Designing a nanobody against a Bifidobacterium DNA-binding protein

The target is a DNA-binding protein from Bifidobacterium: MATDMLPKYVRDISDRLDVLADTVRDVFDTIYVNEEEAMRFLGVGRDFFRRYYKPFCGLKQGNTMTYRKSELLARRERLRSELGGSRAVDSE

Starting nanobody, numbered sequentially along its chain: EVQLQASGGGLVQAGGSLRLSCAASRSILSVKYAGWYRQAPGKQRELVASITKYGNIYYPDSVKGRFAISRDNAENTVYLQMNSLKPEDTAVYYCNTFKGGGRDFWGQGTQVTVSS

Predicted structure:
Amino acid sequence: MATDMLPKYVRDISDRLDVLADTVRDVFDTIYVNEEEAMRFLGVGRDFFRRYYKPFCGLKQGNTMTYRKSELLARRERLRSELGGSRAVDSE
Amino acid sequence: EVQLQASGGGLVQAGGSLRLSCAASRSILSVKYAGWYRQAPGKQRELVASITKYGNIYYPDSVKGRFAISRDNAENTVYLQMNSLKPEDTAVYYCNTFKGGGRDFWGQGTQVTVSS
């Protein structure tokens, strides 16, 4: 793409706005306190979650894992691409 | 909008090492997910390393302990260090970044060939 054709000033401001929006999203994001809450949000079973989400997501806080909603949604989008878009990602 | 330039591939003897680089045309500070994929002829593309903006790193068992992903936000670059290379690592390697909201960006492939 020709984004390098934009003035550097415009690109720098756009990048800073991206970072700001991302920071605001992190502040207001939902945190699921365990895998069961994350599974409920995603609508998936435990084995599916542990295979396709848990290795890729989560924040370790002491002896527990918490899950950020925005990361779960980003992983869901990536998972669809990895599975070729034809596979069910629900709890069947 | 974001262009990714992958480099560092080549021909290497088994047991050798290569370092792949993926330079982004824009800041990667807001990138939520960066990854390296590979595809050998006749095979499906597979993920070989990923890193989230929070530092969560994933490797499949086939490369764990031999490959290391890292990101350098100041240089806007994602790296893949590949050690103890094997002939089965031969593939085209692609880098990818994801900023959320459908902003998914892919680099062109760089060929890695490991001779026995």

All structures and binding outcomes here are computed, not measured.

1. Tyr33Gln/Lys99Asp replaces a CDR1 ring resting on target Arg78 and a CDR3 lysine paired with target Asp18. Predicted binding drops sharply, so the starting design remains the current lead. No reliable pose emerges. An acid facing Asp18 would plausibly be repelled, but either substitution could be responsible.

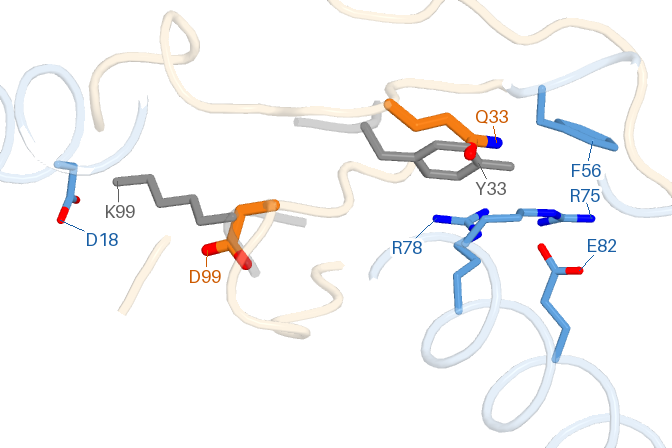
Tyr33Gln/Lys99Asp near target Asp18 and Arg78, with old side chains gray, new ones orange and target residues blue. These views use one predicted model apiece and draw its polar contacts as dashes; the discussion ignores those that don't recur across predictions.

2. Ser30Tyr enlarges a CDR1 residue lying against target Asp18. With it installed, the nanobody is expected to be an inferior binder. The ring meets target Val19 and Asp22, and binder Lys32 loses its salt bridge to Asp22. Bulk may fit poorly against this helix.

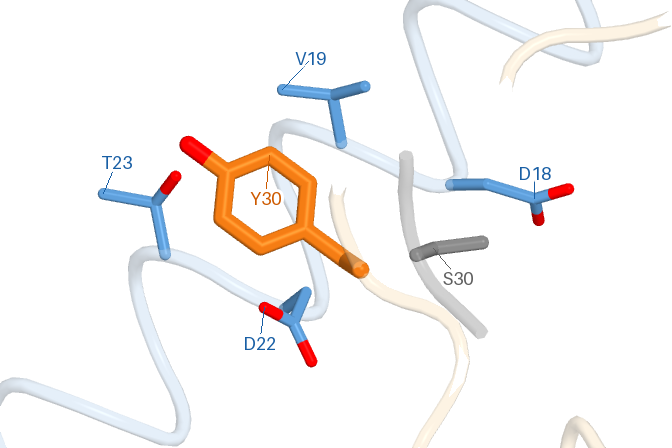
Ser30Tyr with target Asp18, Val19 and Asp22.

3. Thr52Val/Tyr54Met/Ile57Leu alters CDR2, where Thr52 hydrogen-bonds to target Glu71, Tyr54 hydrogen-bonds to target Asp26 and touches Arg68 and Glu71, and Ile57 grazes target Pro55. The modelled effect is to weaken binding. Both hydrogen bonds vanish, and Met54 touches only Glu71, suggesting that polar contacts are surrendered without compensating packing.

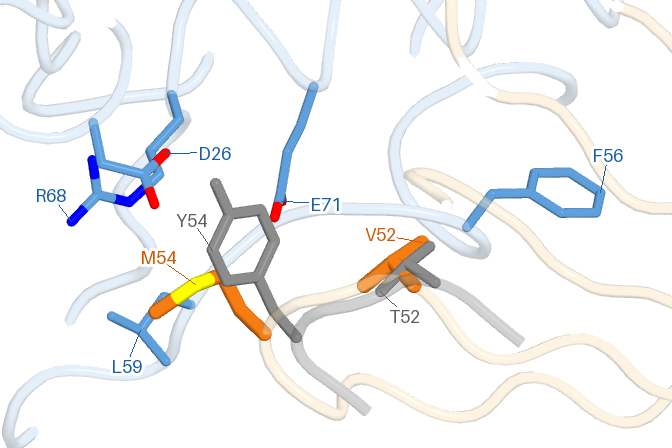
Thr52Val/Tyr54Met with target Asp26, Arg68 and Glu71.

4. Lys53Arg exchanges the CDR2 base that bridges target Asp22 and Asp26. Binding holds steady in the model, and the substitution is not kept. Arginine preserves both salt bridges and adds packing against Asp22, so either positive side chain seems adequate in this setting.

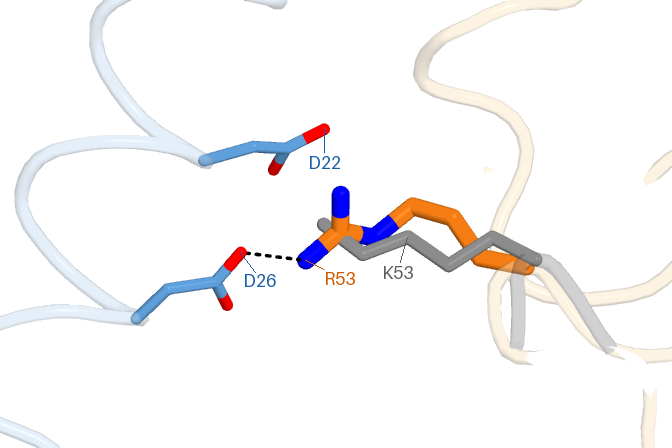
Lys53Arg with target Asp22 and Asp26.

5. Gly101Arg adds a side chain at a CDR3 position with no consistent target contact. The variant is predicted to be an equivalent binder and is set aside. The arginine lies near the like charge of target Arg25 and finds no acidic partner, which may be why it adds nothing.

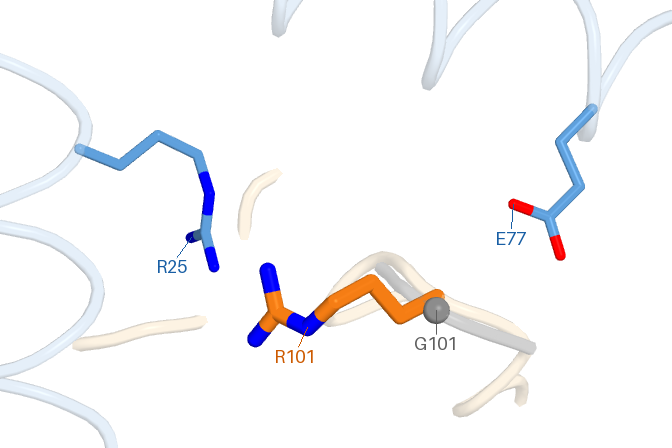
Gly101Arg with target Arg25 and Glu77.

6. Phe98Trp enlarges the CDR3 ring lying on target Ala74, Glu77 and Arg78. This strengthens predicted binding, and the variant becomes the current lead. Tryptophan touches the same residues, and its broader ring probably covers this helical surface better. The gain comes although binder Lys32 loses its bridge to target Asp22.

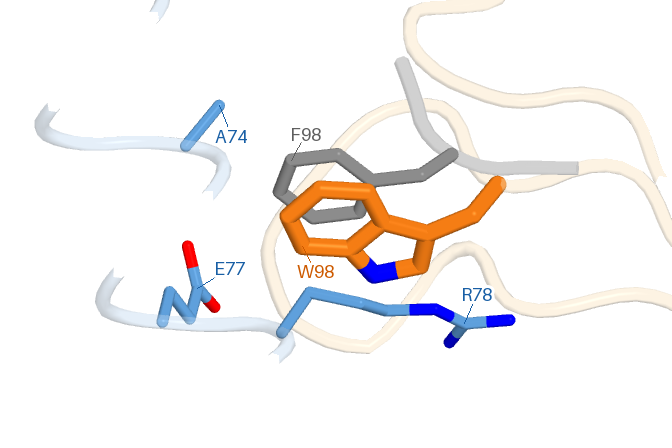
Phe98Trp with target Ala74, Glu77 and Arg78.

7. Leu29Ser/Trp98Tyr shrinks both the CDR1 leucine on target Val19 and the ring over target Ala74, Glu77 and Arg78. Computed binding falls steeply. Ser29 hardly reaches Val19, while Tyr98 hydrogen-bonds to Glu77 but leaves Ala74 and Arg78. Lost nonpolar packing at either site could explain the fall.

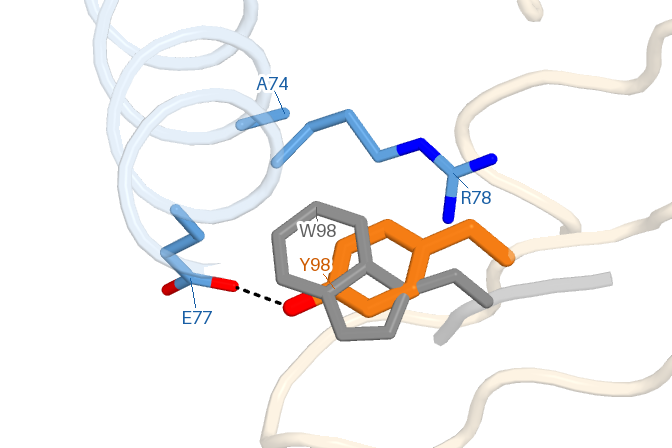
Trp98Tyr with target Ala74, Glu77 and Arg78.

8. Asn56Leu/Lys99Arg/Gly101Tyr spans CDR2 and CDR3. Binder Asn56 touches target Cys57 and hydrogen-bonds to Glu71 and the Gly58 backbone; binder Lys99 pairs with target Asp18, and the Gly101 backbone bonds to target Glu77. A far inferior binder is predicted. The pose shifts: Leu56 meets target Phe56 and Cys57, Tyr101 meets target Arg25, and Arg99 abandons Asp18. CDR1 also loses packing, so the damage appears distributed and cannot be assigned to one substitution.

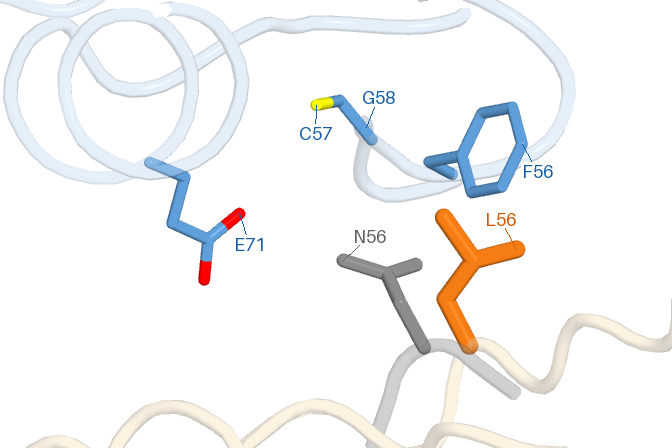
Asn56Leu with target Phe56, Cys57, Gly58 and Glu71.

9. Arg26Gln/Ser30Asn/Ile57Leu changes a CDR1 arginine that bridges target Asp15 and touches Arg11, the serine on target Asp18, and the isoleucine skimming target Pro55. Together they weaken modelled binding. Gln26 makes only faint contact, Asn30 moves to target Val19, and Leu57 stays peripheral. Binder Ser27 and Lys99 also release Asp15 and Asp18, respectively, suggesting a looser hold on this acidic stretch.

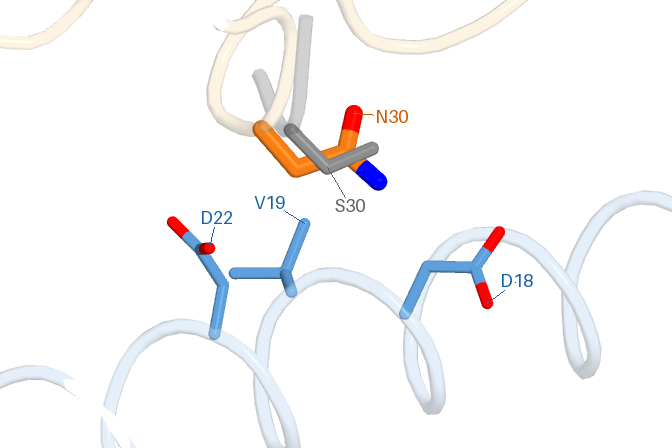
Ser30Asn with target Asp18, Val19 and Asp22.

10. Lys53Arg/Tyr54Leu replaces the lysine bridging target Asp22 and Asp26 and the tyrosine contacting target Asp26, Arg68 and Glu71. Predicted binding rises greatly, making this the current lead. Arg53 keeps both bridges, Leu54 settles against target Leu59 and Glu71, and binder Ser30 gains hydrogen bonds to target Asp22 and the backbones of Asp18 and Val19. Because Lys53Arg alone is neutral in variant 4, leucine's hydrophobic fit, or its combination with arginine, is the likely cause.

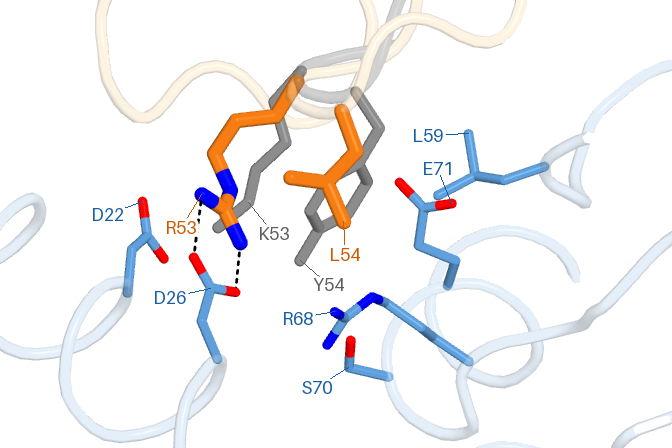
Lys53Arg/Tyr54Leu with target Asp22, Asp26, Leu59 and Glu71.

11. Arg53Lys/Leu54Tyr/Trp98Tyr changes the arginine on target Asp22 and Asp26, the leucine on target Leu59 and Glu71, and the tryptophan on target Ala74, Glu77 and Arg78. The result is expected to be a much poorer binder. Lys53 keeps the bridges, but Tyr54 leaves Leu59, binder Ser30 loses its hydrogen bonds, and Tyr98 touches only Glu77. This probably undoes both earlier gains at once.

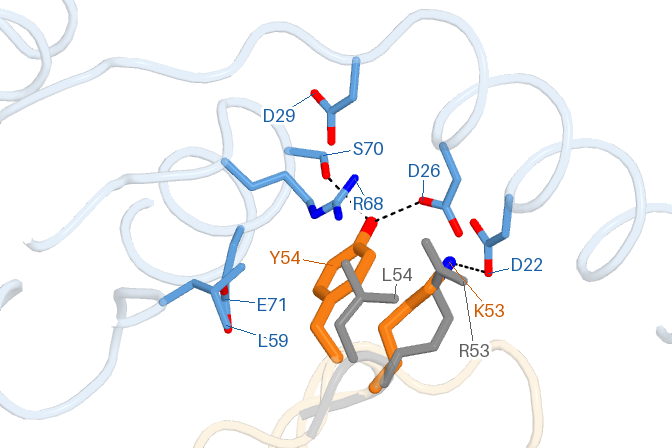
Arg53Lys/Leu54Tyr with target Asp22, Asp26, Leu59, Arg68 and Glu71.

12. Asn56Leu, now alone, removes an amide that touches target Phe56 and Cys57 and hydrogen-bonds to the Gly58 backbone. Its computed effect is to weaken binding. Leucine contacts target Cys57 and Glu71 without that bond, and binder Leu54 loses target Leu59. Its shape may disturb the neighboring packing while offering too little in return.

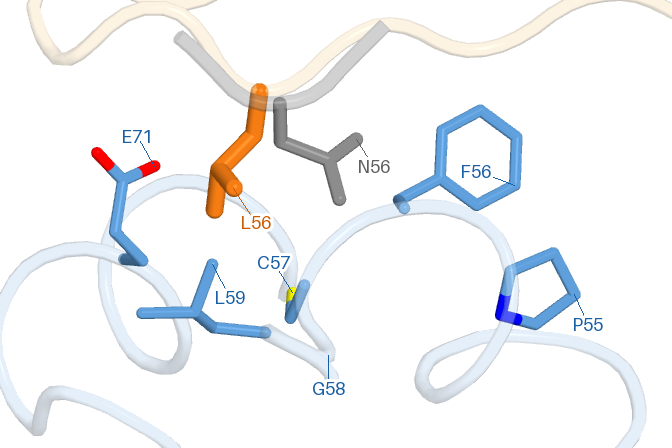
Asn56Leu with target Cys57, Gly58, Leu59 and Glu71.

13. Trp98Lys puts a flexible, charged chain in place of the ring on target Ala74, Glu77 and Arg78. Binding drops sharply in the model, and the nanobody cannot be placed with confidence. Although Glu77 offers an opposite charge, lysine presumably cannot replace the broad ring surface, and Arg78 may repel it.

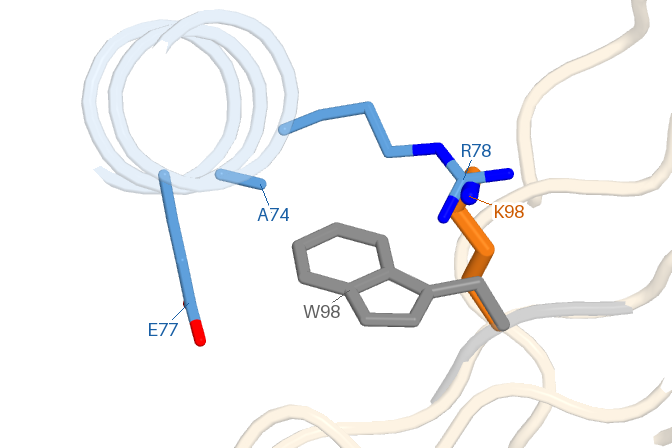
Trp98Lys laid onto the earlier design's pose, with target Ala74, Glu77 and Arg78.

14. Thr52Ser/Asn56Pro/Ile57Leu returns to CDR2. Thr52 now only brushes target Phe56 and Glu71, Asn56 contacts target Phe56 through Gly58, and Ile57 grazes target Pro55. The variant is predicted to be a superior binder and becomes the current lead. Ser52 hydrogen-bonds to the target's Phe56 backbone, while Pro56 gives up the Gly58 bond but fits against target Phe56, Cys57 and Leu59. Binder Tyr33, Leu47 and Ser50 also close around Phe56, and Leu57 remains marginal. A snugger fit to this target loop probably explains the gain, though no substitution is isolated.

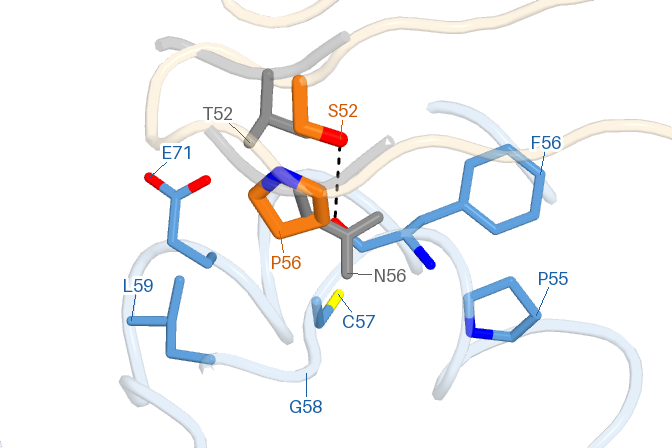
Thr52Ser/Asn56Pro with target Phe56, Cys57, Gly58 and Leu59.

15. Asn96Tyr replaces a CDR3 amide hydrogen-bonded to target Arg78. This weakens predicted binding. Tyrosine leans on Arg78 without the bond, and binder Ser50 loses contact with target Phe56. A compact polar partner seems to suit this spot better than a bulky ring.

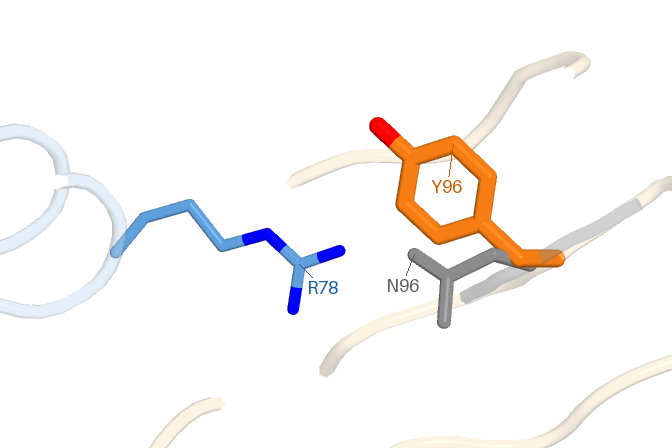
Asn96Tyr with target Arg78.

16. Tyr33Met removes the CDR1 ring touching target Phe56, Arg75 and Arg78. Modelled binding holds steady, and the current lead stays. Methionine scarcely reaches Arg78, and binder Ser50 loses Phe56, so the contacts do not explain this tolerance.

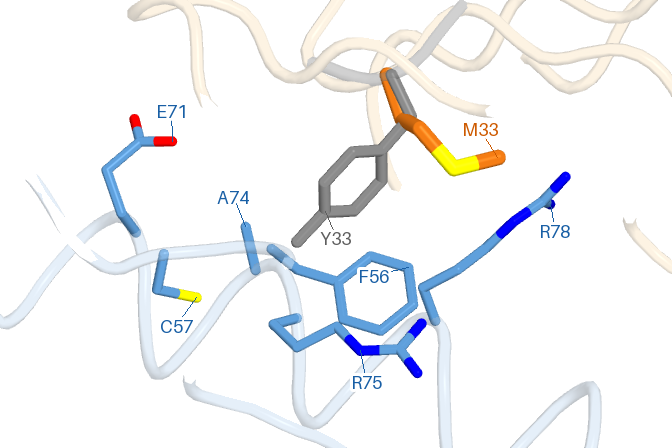
Tyr33Met with target Phe56, Arg75 and Arg78.

17. Arg53Lys shortens a side chain that now bridges target Asp22, Asp26 and Glu71, close to target Arg25. With lysine installed, an inferior binder is expected. Only the Asp22 bridge survives. Arginine's reach and broad charged group apparently matter in the remodelled CDR2, although the two residues are interchangeable in variant 4.

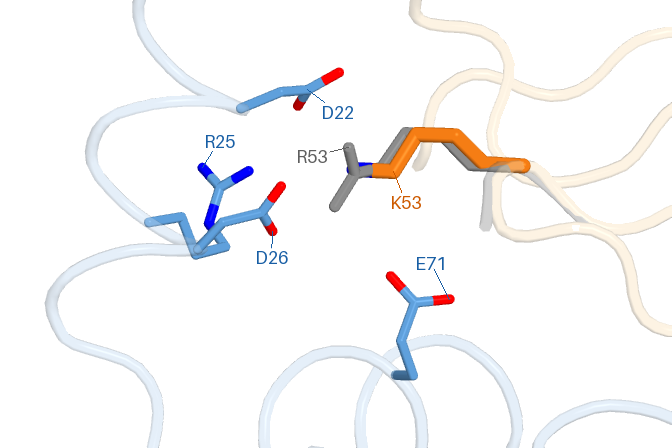
Arg53Lys with target Asp22, Arg25, Asp26 and Glu71.

The best design overall is variant 14, which carries Thr52Ser/Lys53Arg/Tyr54Leu/Asn56Pro/Ile57Leu/Phe98Trp. It has a confidently modelled interface and is predicted to bind far better than the starting nanobody.

Final sequence: EVQLQASGGGLVQAGGSLRLSCAASRSILSVKYAGWYRQAPGKQRELVASISRLGPLYYPDSVKGRFAISRDNAENTVYLQMNSLKPEDTAVYYCNTWKGGGRDFWGQGTQVTVSS

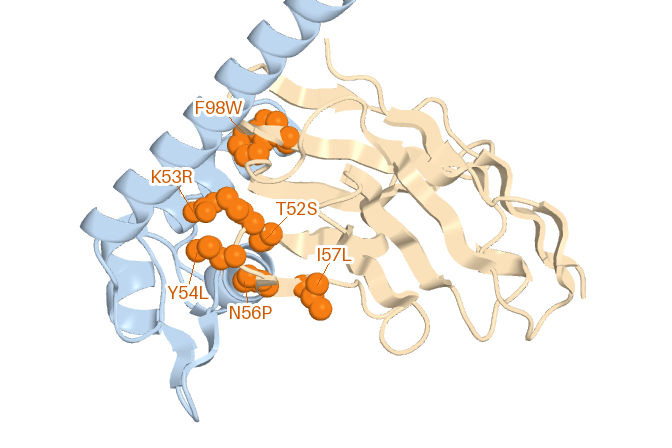
The final complex, with the target pale blue, the binder pale orange and side chains that differ from the start as orange spheres.

The predictions favor a binder that serves three parts of this target. Along the acidic helix, they favor positive side chains: binder Arg26, Lys99 and Arg103 engage target Asp15 and Asp18, while binder Arg53 links target Asp22 and Asp26 with Glu71. A small serine at binder position 30 suits this helix, beside Leu29 on target Val19.

On the helix bearing target Ala74, Glu77 and Arg78, they favor a large aromatic at binder position 98, with tryptophan the best tried. Binder Asn96, Tyr37 and Asp104 supply polar partners for Arg78, while position 33 tolerates methionine. At the target loop from Phe56 to Leu59, they favor close, largely nonpolar packing by binder Leu54 and Pro56, with Ser52 bonding to the backbone, although each of these arrives alongside other substitutions.

The predictions disfavor tyrosine at binder positions 30 and 96, leucine at 56, lysine at 98 and, once CDR2 is remodelled, lysine at 53. Combinations that remove the positive charge at 26 or 99, or put tyrosine at 98, also fare poorly.